The target was a PEP-CTERM sorting domain-containing protein from Zoogloeaceae.

Target sequence: MHSPPLTILAISFAIAAPSAWALPTVELTSTASGGYSYTQGPKSSQLDMTESDTLGDLVSVAADKNGYGFEARAKLDNTALSAFAGTTYPTTSGSIGTANALATASLTDFITFSGGSGMGTASLTALLTGTLTGTSVGNAGYDLNIALYDVTDVNGSYSLSNPLLLAADTRSISGRQLVTVDDSFQSSFDFEYGKTYGIIASFSVNATNGGIADFSNTTSFAMAAAPSVSLHSIAGINYGIAAAVPEPESYAMLLAGLGLMGLIAHRRR

Starting minibinder sequence: MIKLIKEYEVKNLTKEEFIKEAKKLFGKLLKKYKIDDVFYNPIQNVAFARVGDIRYVAMYAKDENGKPKIFIYEYEAN

Folding the sequences together gives this model.
């Protein structure tokens, strides 16, 4: 386990922070959970499992007993939000019970656009690709939400406000059916150069009693802007816009370094 | 395309109070459909209503002054 972005973030904020702000808290999360509970004659059984990761690495839980089964998987890889929730349910009578699964991938990050002044424009495209399977006694569904926020400093604390919704969808099915989901969402938004925004993206899938929600082939999103636009992500997430080099009051240090390299190259000629 | 269509200043709401308010607001917007259930996302305090090709989203969040609000969005899905 290693955290090279934290070292970079600490250096960047120490150089660029003229006031005593609380540092923004990024969050990368993958979570998988599931369980079953049943009674059959004198037998009963119950199991609940949860796994989470705070870097968005793959998490997975699975178990089955007496036909009640669950499997859940989640992963966050930059802006790819993979999730799977699958369940089984016994085909024979003689028991009463449930099985469920839930998988979530989410991020909270802080981004700043550079490469210009005043206002610019960007777009976000989200691709939602997967399947939902229902049963006579079970459901499957998903929810997707991606929003950009103003970052407000209230007495030394950051909060997120004035959401600008960039992508959203939800669906739930039941009954014996298979639904293929192959949707896209596109939005455009204005941004102010040099202003830090919060972004939250979340994708969850759920299933019960033989239902399956399979988005393992990845729900994803990306941003696009004019080629001159750069983006700095505190979490180091690649949104599809070229990464920015921090240049606040330390720009003179960067220029001095480049000038020194130029002087060295010139002296060796 | 997603469009912010309304903002409402509210008191601080519990999860249950927010869901109830969202159902009421969606019922007014959808007119010919009863809203029996609302999908809720706890990560962002979001409630959805999906009927046909037009969707509504209610987000419970603060404005720039820290005042709690409900933001209502409309979108189309494929």
């Amino acid at each position: 386990m290693h955290s090279p972005p934290l070292t970079i973030l600490a250096i960047s904020f120490a150089i660029a922070a003229p006031s005593a702000w609380a540092l923004p808290t990024v969050e990368l999360t993958s979570t998988a959970s599931g369980g079953y509970s049943y009674t059959q004659g004198p037998k009963s059984s119950q199991l609940d499992m949860t796994e989470s990761d705070t870097l968005g690495d793959l998490v997975s839980v699975a178990a089955d007993k007496n036909g009640y089964g669950f499997e859940a998987r989640a992963k966050l890889d930059n802006t790819a939000l993979s999730a799977f929730a699958g369940t089984t349910y016994p085909t024979t009578s003689g028991s009463i019970g449930t099985a469920n699964a839930l998988a979530t991938a989410s991020l909270t990050d802080f981004i700043t656009f550079s490469g210009g002044s005043g206002m610019g424009t960007a777009s976000l495209t989200a691709l939602l690709t997967g399947t939902l399977t229902g049963t006579s006694v079970g459901n499957a569904g998903y929810d997707l939400n991606i929003a950009l926020y103003d970052v407000t400093d209230v007495n030394g604390s950051y909060s997120l406000s004035n959401p600008l919704l960039l992508a959203a969808d939800t669906r739930s099915i039941s009954g014996r059916q298979l639904v293929t989901v192959d949707d896209s969402f596109q939005s455009s938004f204005d941004f102010e150069y040099g202003k830090t925004y919060g972004i939250i993206a979340s994708f969850s899938v759920n299933a019960t009693n033989g239902g399956i929600a399979d988005f393992s082939n990845t729900t994803s999103f990306a941003m696009a802007a004019a080629p001159s636009v750069s983006l700095h992500s505190i979490a180091g997430i690649n949104y599809g816009i070229a990464a920015a080099v921090p240049e606040p009051e330390s720009y003179a240090m960067l220029l001095a370094g480049l000038g020194l390299m130029g002087l060295i190259a010139h002296r060796r000629r | 395309m997603i469009k912010l269509i309304k903002e409402y200043e509210v008191k601080n709401l519990t999860k249950e109070e927010f869901i109830k308010e969202a159902k009421k607001l969606f019922g007014k917007l959808l007119k010919k459909y009863k809203i029996d259930d609302v999908f809720y996302n706890p990560i962002q305090n979001v409630a959805f209503a999906r009927v046909g090709d037009i969707r509504y989203v209610a987000m419970y969040a603060k404005d720039e002054n820290g005042k709690p609000k409900i933001f209502i969005y409309e979108y189309e899905a494929n």

All structures and binding effects described here were computed, and none was measured.

The first candidate put methionine in place of the binder's Val57, which was predicted to impair binding. Both side chains lay against target Leu165 from the fourth strand, but with methionine the binder shifted, and its Met59 lost contact with that leucine. Compact valine may have fitted the spot better, and the starting design remained the incumbent.

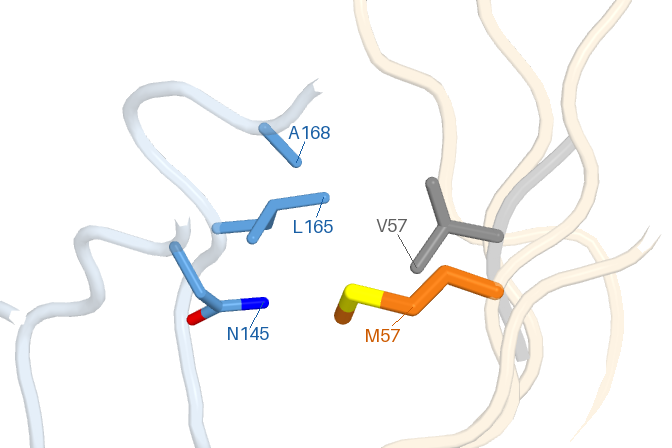
Methionine in place of Val57 near target Asn145, Leu165 and Ala168, with the old side chain gray, the new one orange and target residues blue. Only one of the repeated predictions is pictured each time, with dashes for its possible hydrogen bonds; the text follows the consensus of the predictions, so the two can differ.

Phenylalanine in place of Arg55, together with aspartate in place of Glu64, was expected to reduce affinity sharply. On the binder's fourth strand, Arg55 had only grazed target Asp169, while Glu64, in a loop, had hydrogen-bonded to target Asn162. The candidate could not be placed reliably on the target, so neither change could be singled out.

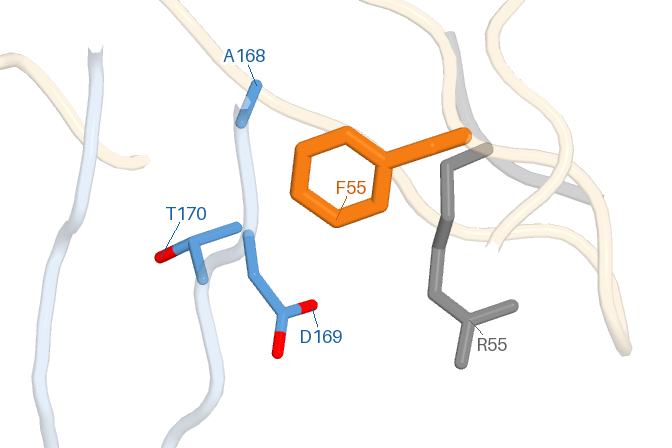
Phenylalanine in place of Arg55, with target Ala168, Asp169 and Thr170.

With phenylalanine in place of Ile43, glutamate in place of Val46 and lysine in place of Glu64, the modelled interface deteriorated. Loop residue 43 gave up its contact with target Ser202, and Lys64 rested on target Asn162 without the former hydrogen bond. On the third strand, Glu46 hydrogen-bonded to target Asn145, which valine had hardly reached, but brought a possibly repulsive charge near target Asp143.

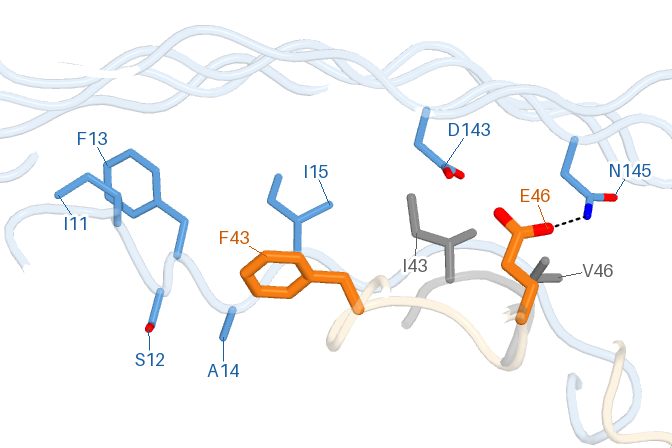
Phenylalanine in place of Ile43 and glutamate in place of Val46, with the old binder overlaid on the new pose and target Ile11 to Ile15, Asp143 and Asn145 drawn.

Glutamine in place of Phe48, on the binder's third strand, was expected to enhance affinity. The ring had lain across target Asp143, Ala168, Asp169 and Thr170. Glutamine still touched the last two and added hydrogen bonds to target Asp143 and the backbone of Leu144, suggesting that this largely polar patch preferred an amide to a hydrophobic ring. This candidate became the incumbent.

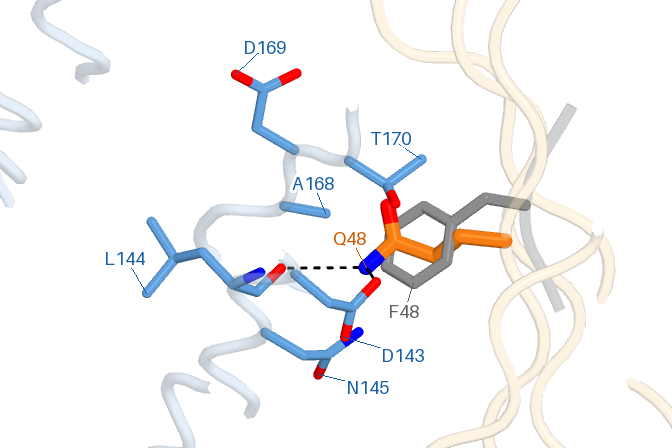
Glutamine in place of Phe48, with target Asp143 to Asn145 and Ala168 to Thr170.

Aspartate in place of Asn41 and glutamine in place of Arg50 were together predicted to improve binding. On the second strand, Asp41 kept the hydrogen bond to target Ser202 and added one to Asn145, despite sitting near the like charge of target Asp143. In its loop, Arg50 had formed a salt bridge with target Asp169 but also lay close to the positive Arg171, whereas glutamine merely brushed this stretch. The added bond or relief of that repulsion could have accounted for the gain, and both changes were kept.

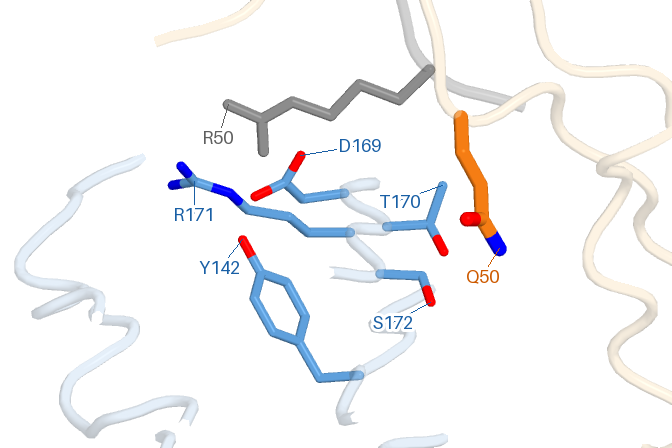
Glutamine in place of Arg50, with target Tyr142 and Asp169 to Ser172.

Valine in place of Ile43, paired with leucine in place of Gln50, was expected to hurt. Val43 retained the contact with target Ser202 and also reached Ser106, while Leu50 made no lasting contact where glutamine had made faint ones. Binder Gln48 even gained hydrogen bonds, so the contacts offered no clear explanation.

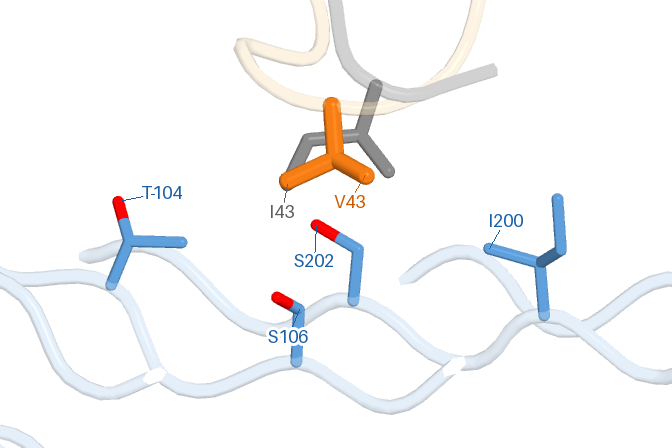
Valine in place of Ile43, with target Thr104, Ser106, Ile200 and Ser202.

Restoring phenylalanine in place of Gln48 was predicted to impair binding severely. The incumbent's glutamine rested on target Thr170, and the ring also covered Asn145, Ala168 and Asp169. Broader contact did not help, perhaps because it buried polar groups without offering them hydrogen bonds.

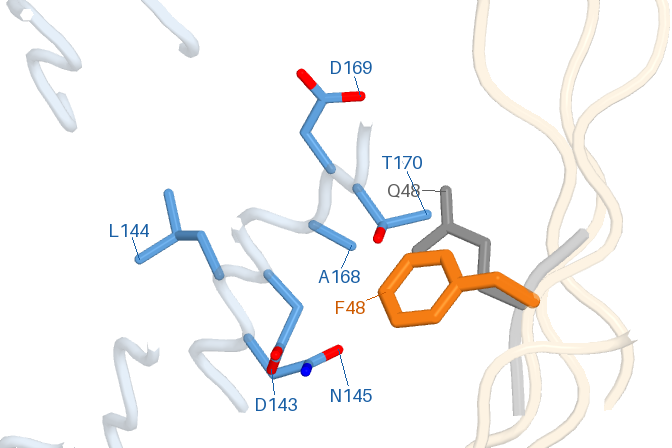
Phenylalanine in place of Gln48, with target Asp143 to Asn145 and Ala168 to Thr170.

The next candidate carried tyrosine in place of Gln44, methionine in place of Gln48 and histidine in place of Tyr75. It was expected to reduce affinity greatly, and no dependable binding arrangement emerged. From its loop, Gln44 had hydrogen-bonded to target Tyr149, Ser202 and the backbones of Asn145 and Ile200. Gln48 had touched target Thr170, and Tyr75, on the fifth strand, target Ala168. Any of the three changes could have been responsible.

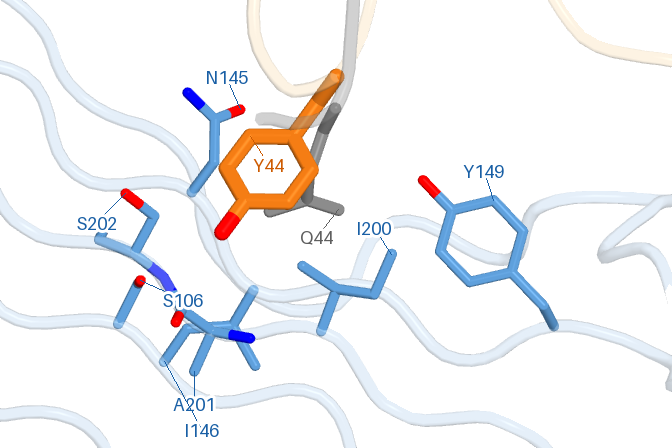
Tyrosine in place of Gln44, with target residues including Asn145, Tyr149, Ile200 and Ser202.

Asparagine in place of Gln44 and lysine in place of Ala77 left predicted binding about the same. The shorter amide still touched target Ile200 but hydrogen-bonded only to Tyr149. Lys77, in the binder's terminal loop, formed a salt bridge with target Asp169 where alanine had made no stable contact. Gain and loss may have cancelled, and the incumbent stayed.

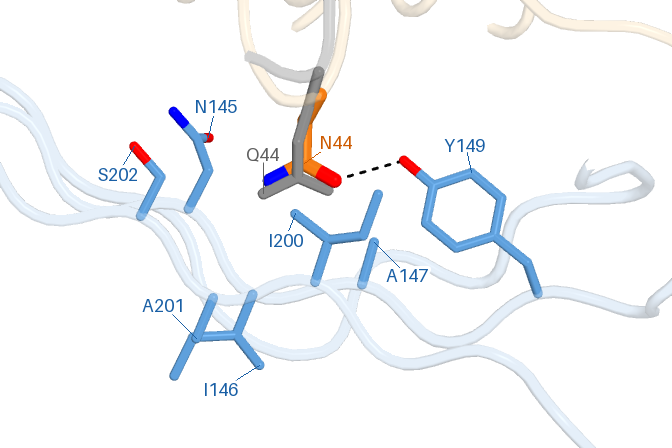
Asparagine in place of Gln44, with target residues including Asn145, Tyr149, Ile200 and Ser202.

Combining tyrosine in place of Lys69 with lysine in place of Ala77 was expected to hurt badly. Neither original residue had held on to the target, so the contacts did not explain why the binder could no longer be positioned with confidence. Lys77 had been tolerated alongside Asn44, which cast suspicion, without proof, on Tyr69 in the fifth strand.

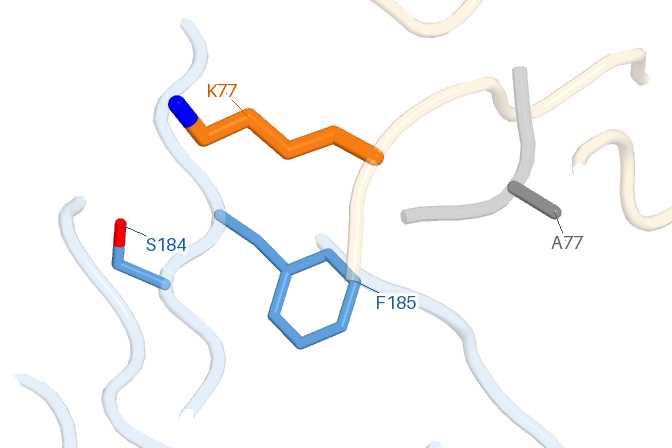
Lysine in place of Ala77, with the variant overlaid on the earlier design's pose and target Ser184 and Phe185 drawn.

With asparagine in place of Gln48, glutamine in place of Glu64 and leucine in place of Gly66, the modelled interface improved. Asn48 stayed against target Thr170, while Gln64 lost the hydrogen bond to target Asn162 and only skimmed it. On the binder's fifth strand, Leu66 reached target Thr152, which glycine had not. That new packing may have helped, though no change was isolated, and all three passed into the new incumbent.

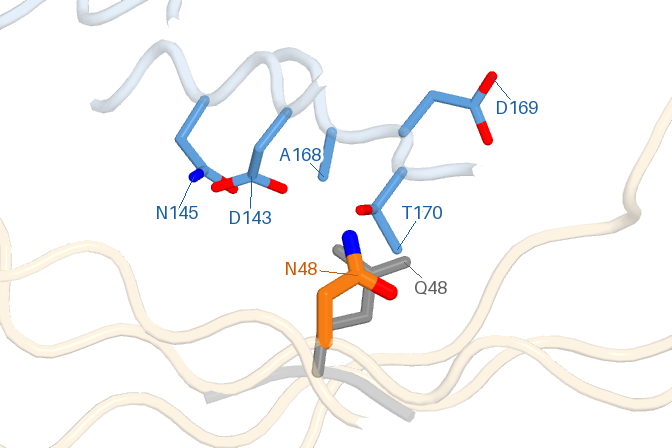
Asparagine in place of Gln48, with target Asp143, Asn145 and Ala168 to Thr170.

Valine in place of Gln44 and serine in place of Val46 were predicted to make little difference and were not kept. Val44 leaned on target Asn145 and Ile200 with none of glutamine's hydrogen bonds, and Ser46 loosened the contact valine had made with Asn145. The bonds from position 44 thus seemed less essential than they looked, perhaps because packing could substitute.

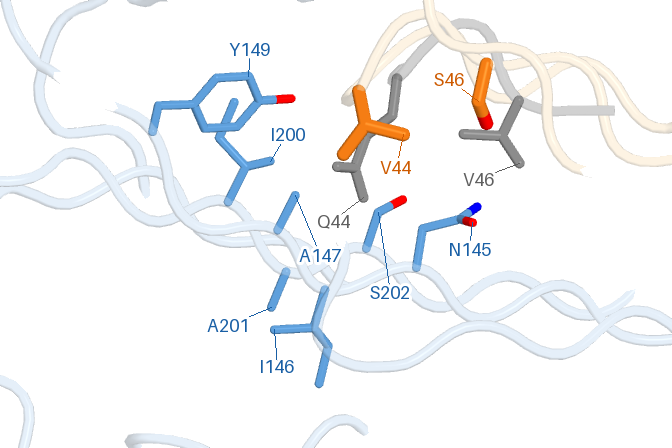
Valine in place of Gln44 and serine in place of Val46, with target residues including Asn145, Tyr149, Ile200 and Ser202.

Glutamate in place of Asp41, serine in place of Gln50 and alanine in place of Asn78 were expected to reduce affinity substantially. The binder moved, and Glu41 lost aspartate's hydrogen bonds to target Asn145 and Ser202. Ser50 lacked the bond glutamine now made to the backbone of target Ser172, and terminal Ala78 touched target Asp183 and Phe185 but gave up the bond to Asp183. These losses plausibly added up.

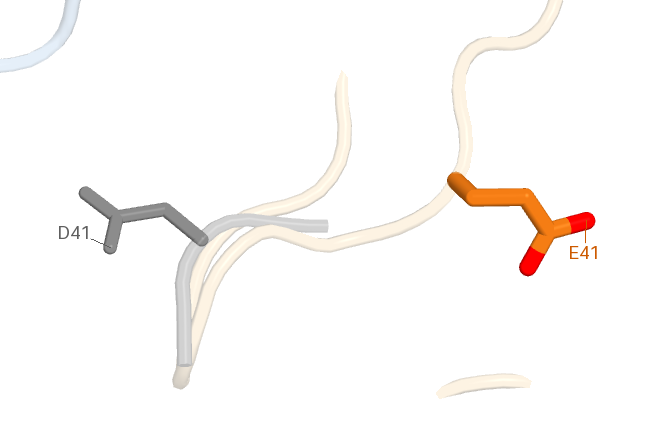
Glutamate in place of Asp41, with the old binder overlaid on the new pose and no target residue near enough to draw.

Tyrosine in place of Leu66 left the modelled interface about as good as before. The ring lay on target Val154 and Ser159 instead of Thr152, suggesting that this area could accommodate either large side chain. The incumbent kept its leucine.

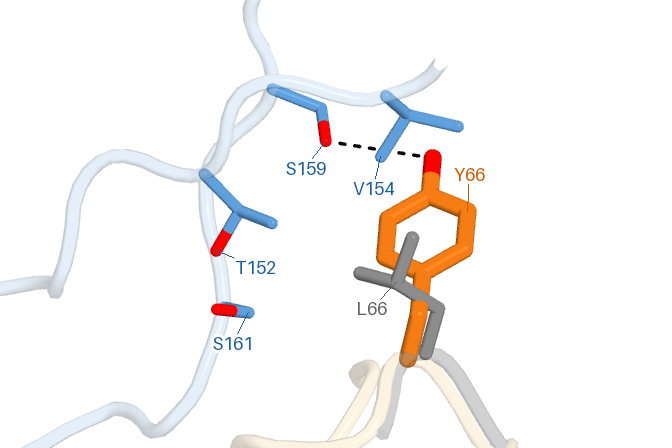
Tyrosine in place of Leu66, with target Thr152, Val154, Ser159 and Ser161.

Phenylalanine in place of Ile43, alanine in place of Phe71 and asparagine in place of Tyr73 were predicted to impair binding heavily, leaving no trustworthy model of the complex. Ile43 had touched target Ser202. On the binder's fifth strand, Phe71 had covered target Pro163, while Tyr73 had bonded to that proline's backbone and packed against Leu165. Removing both rings may have stripped a hydrophobic anchor, although Phe43 could also have contributed.

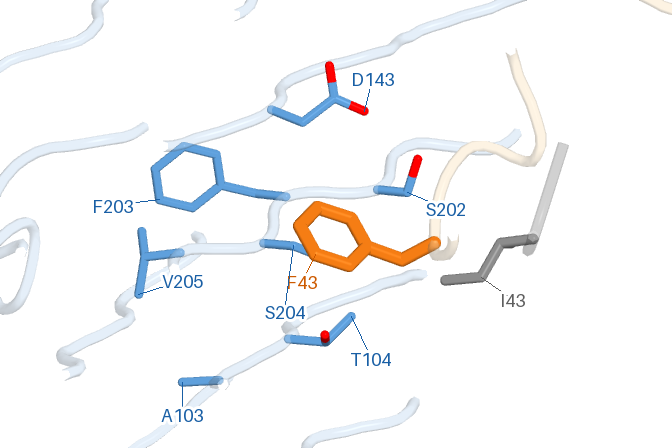
Phenylalanine in place of Ile43, with the variant overlaid on the earlier design's pose and target residues including Thr104, Asp143 and Ser202 drawn.

The best design was the incumbent carrying Asp41, Asn48, Gln50, Gln64 and Leu66. It was predicted to bind far better than the starting design, through a confidently modelled interface.

Final sequence: MIKLIKEYEVKNLTKEEFIKEAKKLFGKLLKKYKIDDVFYDPIQNVANAQVGDIRYVAMYAKDQNLKPKIFIYEYEAN

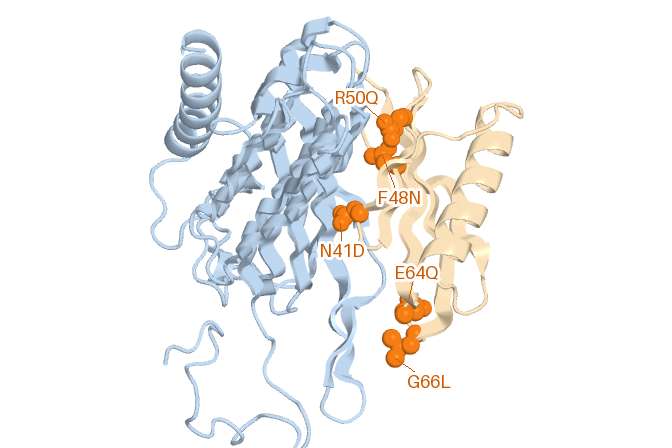
The final complex, with the target pale blue, the binder pale orange and side chains that differ from the start as orange spheres.

Overall, the predictions favored hydrophobic cover over target Pro163 and Leu165, supplied by binder Ile2, Val57, Met59, Ala61, Phe71 and Tyr73, with leucine or tyrosine at position 66 nearby. On the target's polar surface, they favored an amide at binder position 48 by Thr170, and Asp41 bonded to Asn145 and Ser202 in combination with a neutral Gln50. Binder Tyr75 and Asn78 added hydrogen bonds to target Asp169 and Asp183. Position 44, against target Ile200, accepted glutamine or, with accompanying changes, asparagine or valine.

The clearest things to avoid were phenylalanine at binder position 48 and methionine at 57. Aromatic replacements at 43, 44, 55 or 69, glutamate at 41 or 46, and loss of the rings at 71 and 73 also fared poorly in the predictions, but only ever appeared alongside other changes.